# Recognition of a DUF4276 family protein by a nanobody

The target, a DUF4276 family protein from Thermotogota: MLLIIFVEGNDDERFFERIVVPVLKKKFDSVKLVKYAQMKKERLESYIRSITSAGWDYIYVTDMDDSPCVTARKQQIQNYLPNIDPKRVVVVIREIESWYLAGLNKDKSRDLKIKERKLKNTENITKEQFNRLIPEKYSRINFMIELLENFSIETAKQKNRSFKYFVEKFCS

The starting binder, a 116-residue nanobody: EVQLVESGGGLVQAGGSLRLSCAASGSVHPAYIMGWYRQAPGKQRVVVASILTADIIYYSNSVKGRFTISRDNAKNTVYLQMNSLKPEDTAVYYCWLGSVDYRRYWGQGTQVTVSS

Computed backbone of the complex, before any changes:
């Protein structure tokens, strides 16, 4: 059984490939990531229709951004992609960077000189706040790769409810 | 309206190879999935392989590593290269197309027989 996961861009793809795909391969024969940021709406919509015709499974991942709640964000996605199944839409609270930070364990936090109190809950961390956490010696990409090394799924579930919901709904 | 024409079936000894082709004609939308199902005598039709793009391909576990699906978008044609054939691969192979209109289209089927 094939699962297709639509992700916006490179940062989402990296997170899902490293953290999520290995867990989902316990349920699915194959898991494929498809980036949609540079895909025309018509093509994306046609893919979703064709995937549905084939009886393939899919998940569509999006950031909540400035939407007031998950329900509002799902409605925005349905307005954009009228044929999408809202049960297959996953909303990240608030941006994918918050999931990267959510799995940071105590040892790695110390090594990266990130104060633990700033990471009690990652749900309100903006992209700008994330960028301010990058140590001077790291590029943004190298920092993100470091956050995935020794990433703790159980820690992340405690620090970000959208990640907890995702794991409990789709990975168990 | 879509028509599917299959070719390339036949009789082959175990360990041998065959290449199936399926050409789609008619009102074919550009974003479609094509693939192959097979039906052994007295059994239900089961999926073998399906392709949306060169990077989005499905293989059943029974054929993974032995069969390769590919497509030629200019000809609306899908190919199934079948290597290391086994007697249990003996079946009628059906080309299949899934369209954006939620309709499923089927070919007439082509017999593949693998002798030991």
């Amino acid at each position: 059984m094939l699962l297709i996961i639509f992700v916006e861009g490179n940062d989402d793809e990296r997170f899902f490939e490293r953290i999520v795909v290995p867990v989902l391969k316990k349920k699915f024969d194959s898991v494929k990531l498809v980036k949609y940021a540079q895909m025309k709406k018509e093509r994306l919509e046609s893919y979703i229709r064709s995937i549905t015709s084939a009886g393939w499974d899919y998940i569509y991942v999006t950031d909540m951004d400035d939407s007031p709640c998950v329900t509002a964000r799902k409605q925005q996605i349905q307005n954009y992609l009228p044929n999408i199944d809202p049960k297959r839409v996953v909303v990240v609270i608030r941006e994918i960077e918050s999931w990267y930070l959510a799995g940071l364990n105590k040892d790695k936090s110390r090594d990266l000189k990130i104060k633990e109190r700033k990471l009690k809950n990652t749900e309100n961390i903006t992209k700008e706040q994330f960028n301010r956490l990058i140590p001077e010696k790291y590029s943004r990409i190298n920092f993100m790769i470091e956050l995935l090394e020794n990433f703790s799924i159980e820690t992340a579930k405690q620090k970000n409810r959208s990640f907890k919901y995702f794991v409990e709904k789709f990975c168990s | 309206e879509v028509q599917l024409v299959e070719s390339g079936g036949g009789l082959v000894q175990a360990g041998g190879s065959l290449r199936l082709s399926c050409a789609a004609s008619g009102s074919v939308h550009p974003a479609y999935i094509m693939g192959w199902y097979r039906q052994a005598p007295g059994k239900q039709r089961v999926v073998v392989a399906s392709i949306l793009t060169a990077d989005i391909i499905y293989y059943s576990n029974s054929v993974k590593g032995r069969f390769t699906i590919s497509r030629d978008n200019a000809k609306n044609t899908v190919y199934l290269q079948m290597n290391s054939l086994k007697p249990e691969d003996t079946a009628v192979y059906y080309c299949w197309l899934g369209s954006v209109d939620y309709r499923r289209y089927w070919g007439q089927g082509t017999q593949v027989t693998v002798s030991s």

Residues are numbered sequentially along each chain, not by an antibody scheme. The site centres on a target helix running through S46 to A54, with the loop residue W56 and nearby strands alongside. The nanobody's CDR1 and CDR3 loops lie against the helix, while CDR2 covers target Y47 and W56 and reaches the target's N-terminus. All structures and effects on binding described here are computed predictions rather than measurements.

Each round modifies the baseline, meaning the best design so far.

## 1. Y102L

With Y102L in CDR3, predicted affinity rises sharply. The tyrosine rests against target R49 and T52, and leucine keeps the same partners. The contacts alone do not explain the gain, though a compact aliphatic side chain may fit the arginine's methylenes and the threonine's methyl better than a phenol ring does. L102 enters the baseline.

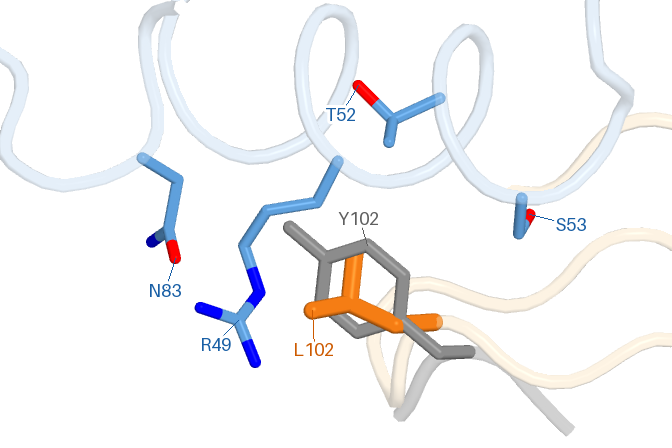
Y102L, with the old side chain in gray, the new one in orange, and target R49, T52, S53 and N83 in blue. Here and below, any dashes link polar atoms that lie close in one sampled model; the discussion ignores those that don't recur across predictions.

## 2. S99D

S99D in CDR3 is predicted to weaken binding. Either residue hydrogen-bonds through its backbone to target S53. Nearby, binder R104 comes to lean on target S53 but loses a hydrogen bond to the backbone of target A54, so the added negative charge may be disturbing the loop's arrangement. Serine stays.

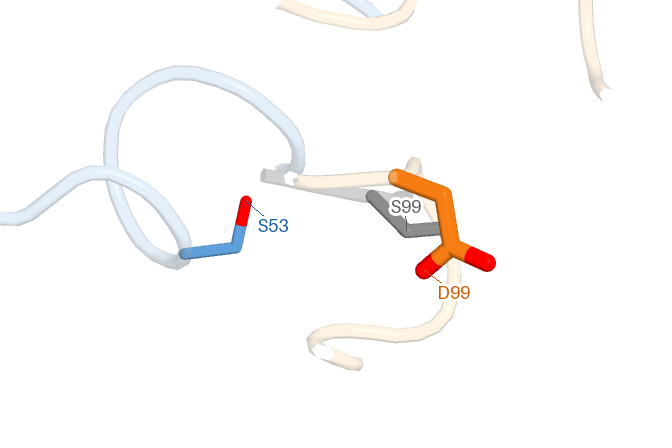
S99D beside target S53.

## 3. V100H

Predicted affinity falls with V100H. In CDR3, valine touches target S46 and R49 and makes a backbone hydrogen bond to R49. Histidine trades that bond for others to target S50 and the S46 backbone. Meanwhile binder I33 loses target I51 and A54, and binder L102 exchanges target R49 for S53. The new polar contacts seem not to repay the disturbed packing, and valine is retained.

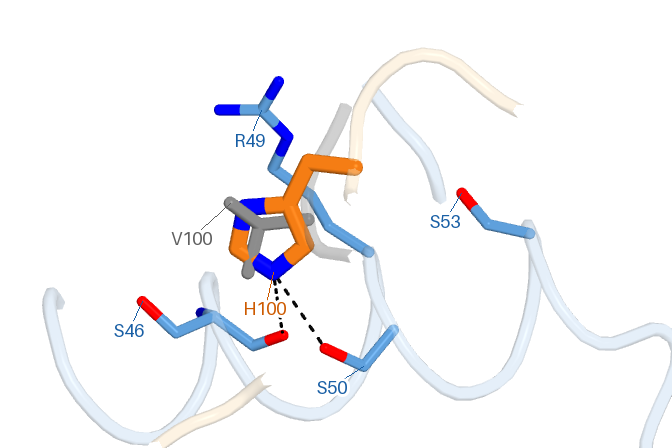
V100H with target S46, R49, S50 and S53.

## 4. D101E

Lengthening a CDR3 acid through D101E is predicted to weaken binding. Aspartate only grazes target R49, and glutamate finds no lasting partner on the target. The longer reach yields no salt bridge, but such marginal contacts leave the loss largely unexplained. The baseline keeps D101.

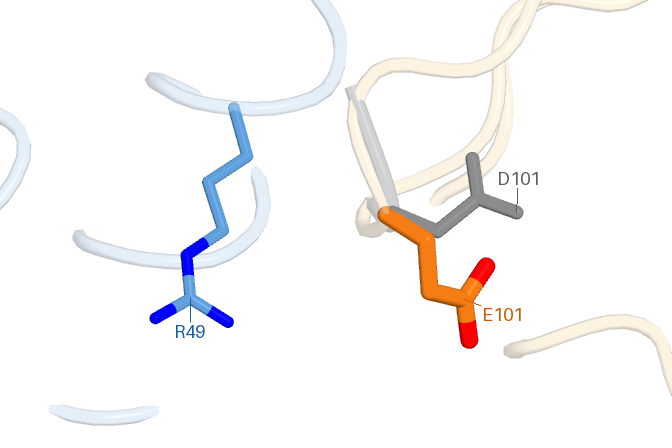
D101E near target R49.

## 5. L52S

L52S makes predicted affinity fall steeply. This CDR2 leucine sits against the rings of target Y47 and W56, whereas the serine variant cannot be placed on the target with confidence. A small polar group probably cannot replace the hydrophobic cover that leucine gives these aromatics. The substitution is dropped.

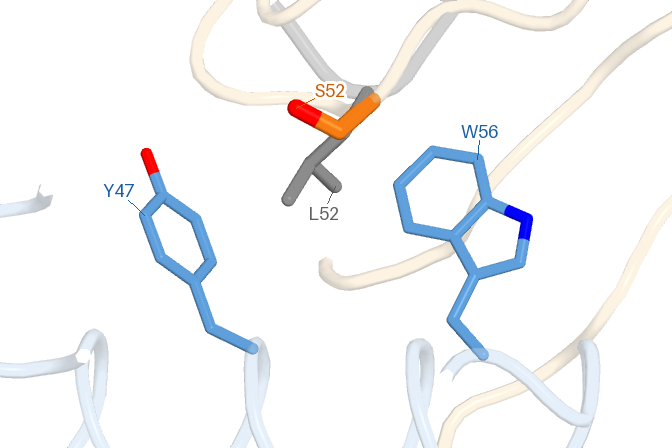
L52S laid onto the earlier design's pose, with target Y47 and W56.

## 6. G98Q

G98Q in CDR3 is predicted to weaken binding severely. Glycine lies just within reach of target S50 and S53; with glutamine, no reliable binding arrangement emerges. A plausible reading is that the loop passes too close to the helix to accommodate a long side chain. The baseline is unchanged.

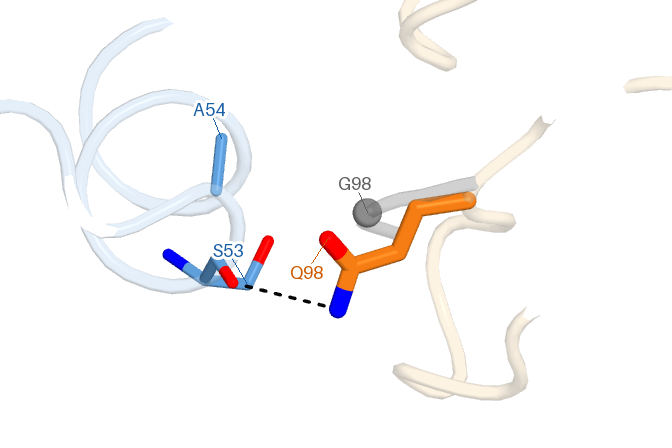
G98Q with target S53 and A54.

## 7. T53N+G98A

Predicted affinity rises with T53N+G98A. In CDR2, threonine only brushes target Y47, while asparagine hydrogen-bonds to it. In CDR3, alanine settles against target S53 and A54, where glycine offers little contact. Binder L102 also gains a backbone hydrogen bond to target S53, although binder I33 loses target A54. Either the amide or the added methyl could be responsible, and both are carried forward.

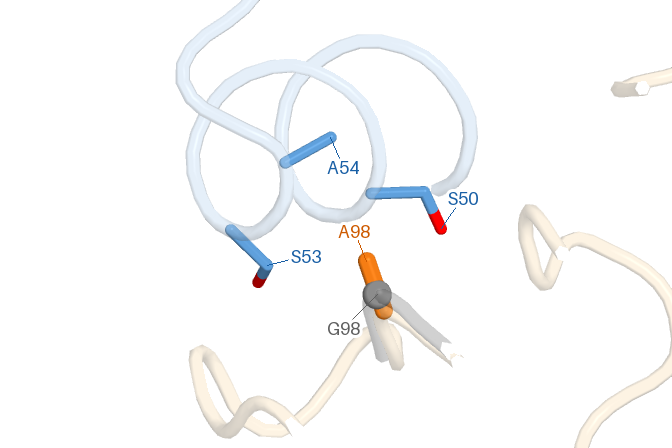
G98A with target S50, S53 and A54.

## 8. S99M+V100L

Together, S99M+V100L are predicted to weaken binding greatly. The CDR3 contacts persist: position 99 keeps its backbone hydrogen bond to target S53, and position 100 still touches target S46 and bonds to R49. In CDR1, however, binder A31 loses contact with target S46 and Y47. The extra bulk may shift the nanobody on the helix, though neither substitution can be singled out. Both are discarded.

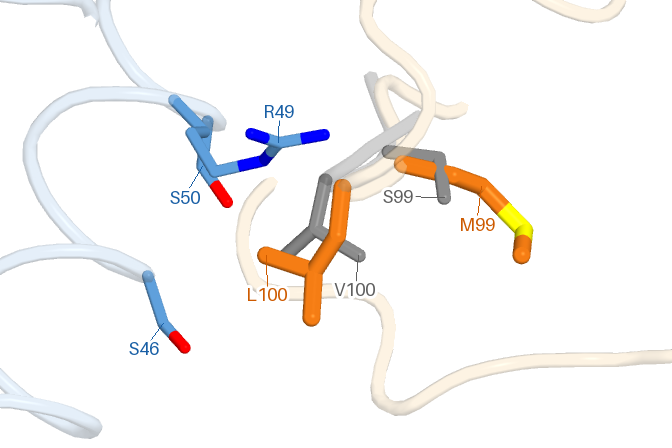
S99M+V100L with target S46, R49 and S50.

## 9. L52Y

With L52Y, predicted affinity falls a long way. Leucine's contacts with target Y47 and W56 give way to a complex too uncertain to interpret. Tyrosine can pair well with other aromatics, but here its long, rigid ring probably does not fit the available space. L52 remains.

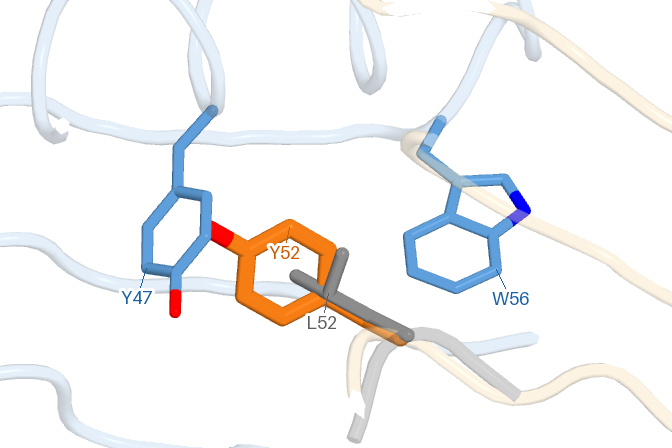
L52Y superimposed on the earlier design's pose, with target Y47 and W56.

## 10. N53D+D55E

The CDR2 pair N53D+D55E leaves predicted affinity about level. Aspartate preserves the hydrogen bond to target Y47 and adds a salt bridge to target R43. Position 55 goes from a glancing contact with target K32 to a backbone hydrogen bond. The cost of stripping water from charged groups may offset these gains. Neither substitution is adopted.

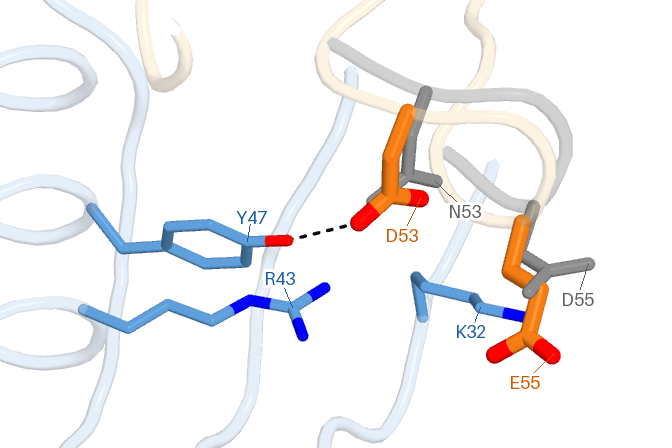
N53D+D55E with target K32, R43 and Y47.

## 11. W96S

W96S in CDR3 has little effect on predicted affinity. Tryptophan lies against target A54, while serine makes no persistent target contact. Binder I33 regains target A54, and binder R104 loses its hydrogen bond to the backbone of target S53. The large ring appears dispensable, perhaps because I33 compensates, but with no gain the baseline keeps W96.

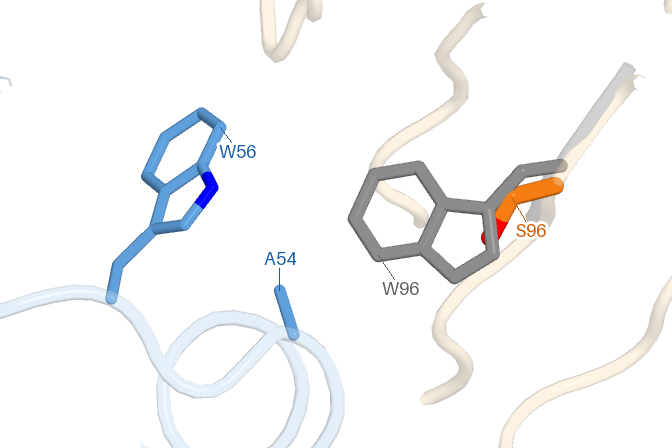
W96S with target A54 and W56.

## 12. L52V

L52V is predicted to weaken binding drastically. Where leucine meets target Y47 and W56, the valine variant has no dependable placement. Valine is hydrophobic too, but it is shorter and branches nearer the backbone. Taken with serine and tyrosine, it suggests that this position needs leucine's reach and shape as well as its nonpolar character. Leucine stays.

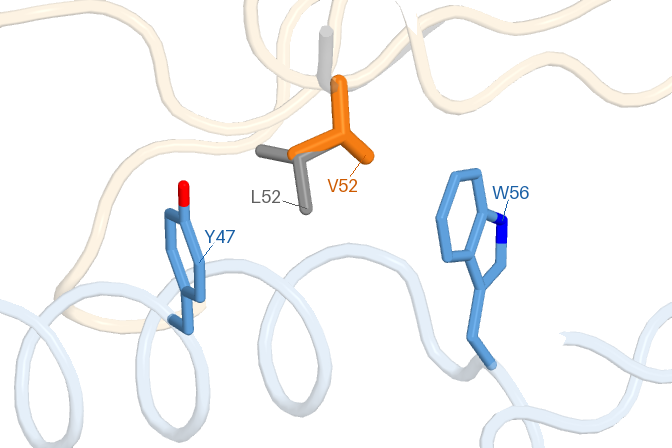
L52V laid onto the earlier design's pose, with target Y47 and W56.

## 13. Y32D

Y32D in CDR1 is predicted to strengthen binding greatly. Both side chains merely skim target S50, and the only other contact change is the loss of binder L102's backbone hydrogen bond to target S53. These contacts do not account for the gain. An effect on loop shape, or longer-range attraction to the target's basic residues, is possible but speculative. D32 joins the baseline.

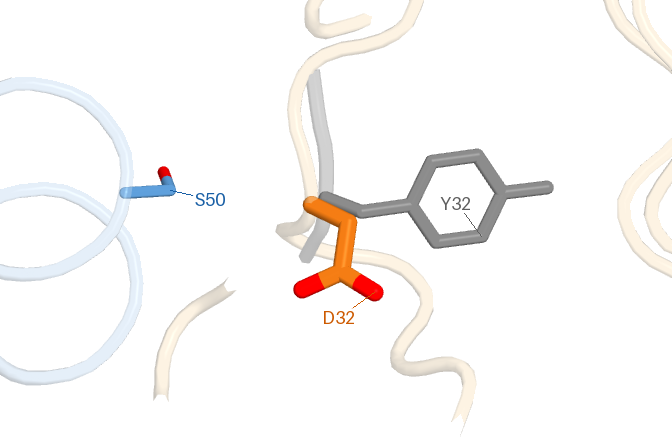
Y32D near target S50.

## 14. A98G

Predicted affinity holds roughly steady on the reversion A98G. Alanine's contacts with target S53 and A54 become marginal with glycine. Binder I33 picks up target A54, while binder R104 stops leaning on target S53. The methyl seems to add little in this background, which hints, without proof, that T53N matters more in round 7. A98 is kept.

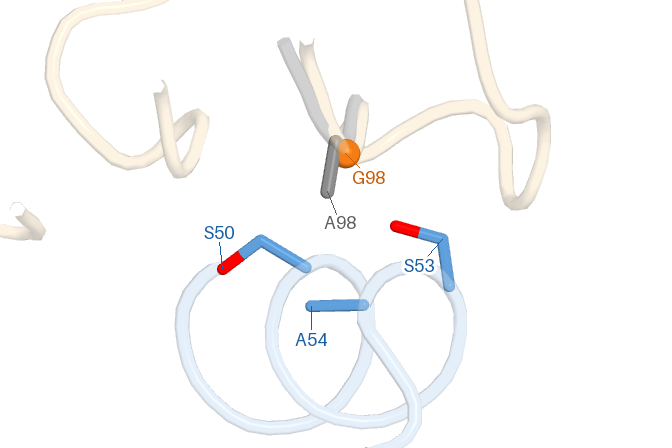
A98G with target S50, S53 and A54.

## 15. Y58T+A98S

Predicted affinity falls sharply with Y58T+A98S. In CDR2, tyrosine covers target M1 and L2 and hydrogen-bonds to target D29; threonine retains only L2. Serine at binder position 98 still touches target A54 and adds hydrogen bonds to target S53 and the backbone of S50 and A54. Binder I56 gains target I4, and binder L102 loses target T52. Losing the tyrosine's reach is a plausible cause, but so is burying a hydroxyl against the helix. Neither change is kept.

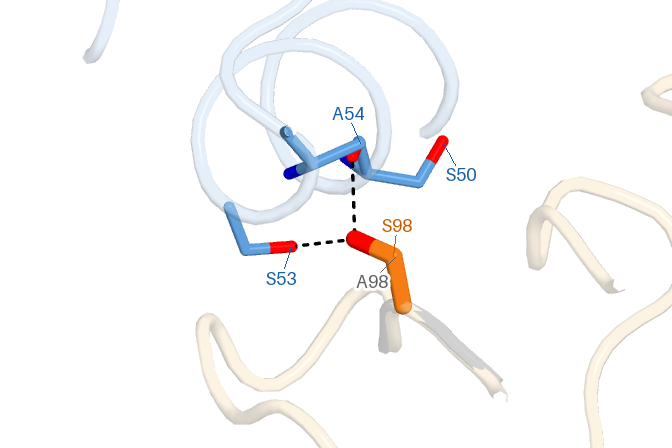
A98S with target S50, S53 and A54.

## 16. D55E

On its own, D55E leaves predicted affinity essentially unchanged. Either acid makes only faint contact with target K32, consistent with a position at the rim of the interface. This suggests that the level result of round 10 hides no large opposing effects. The baseline retains D55.

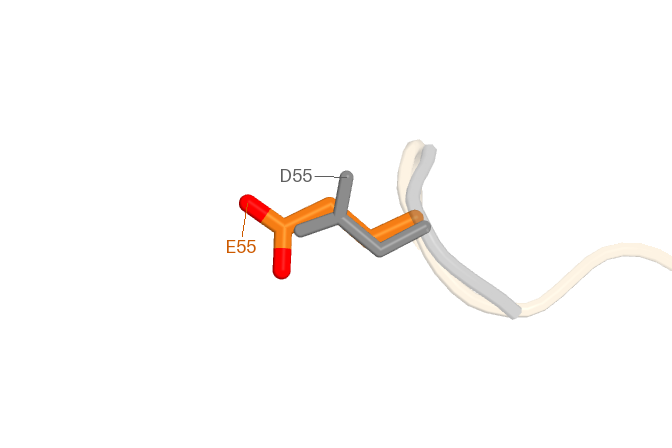
D55E, with no target residue close enough to be drawn.

## 17. A31S

A31S in CDR1 is predicted neither to strengthen nor to weaken binding appreciably. Serine, like alanine, nestles against target S46 and Y47 and hydrogen-bonds through its backbone to target S50. The hydroxyl appears tolerated but finds no new partner, so alanine stays.

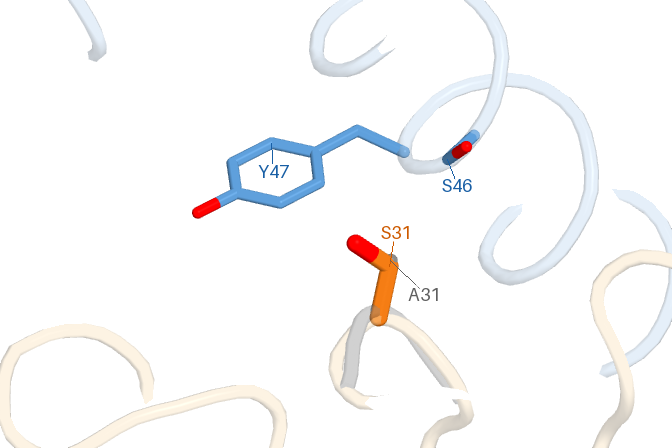
A31S with target S46 and Y47.

## The resulting design and what the target favors

The best design is the baseline set in round 13, carrying Y32D+T53N+G98A+Y102L. Its predicted affinity is far above that of the starting nanobody, and its interface is modelled with confidence.

Its sequence: EVQLVESGGGLVQAGGSLRLSCAASGSVHPADIMGWYRQAPGKQRVVVASILNADIIYYSNSVKGRFTISRDNAKNTVYLQMNSLKPEDTAVYYCWLASVDLRRYWGQGTQVTVSS

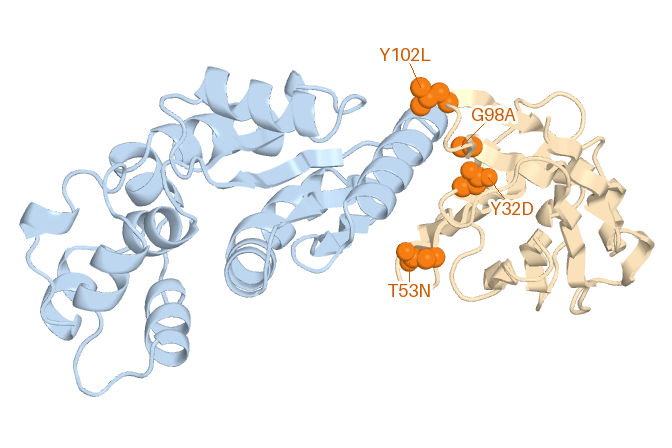
The whole final complex, with the target in pale blue, the binder in pale orange, and side chains that differ from the start as orange spheres.

The predictions favor closely fitted hydrophobic cover around target Y47 and W56, supplied by binder I33, L52 and I56. Position 52 is especially demanding, with leucine far preferred to serine, valine or tyrosine. Nearby, asparagine or aspartate at binder position 53 can hydrogen-bond to target Y47. Binder Y58 reaches the target's N-terminus and seems worth preserving, although it is never changed alone.

Along the target helix, the predictions favor compact binder side chains: alanine or serine at 31, glycine or alanine at 98, serine at 99, valine at 100 and leucine rather than tyrosine at 102. Aspartate is preferred at 32 and 101, for reasons the contacts do not reveal, while 55 and 96 tolerate the changes tried. The main things to avoid are reshaping L52, adding bulky side chains at 98 to 100, and trading existing packing for extra hydrogen bonds.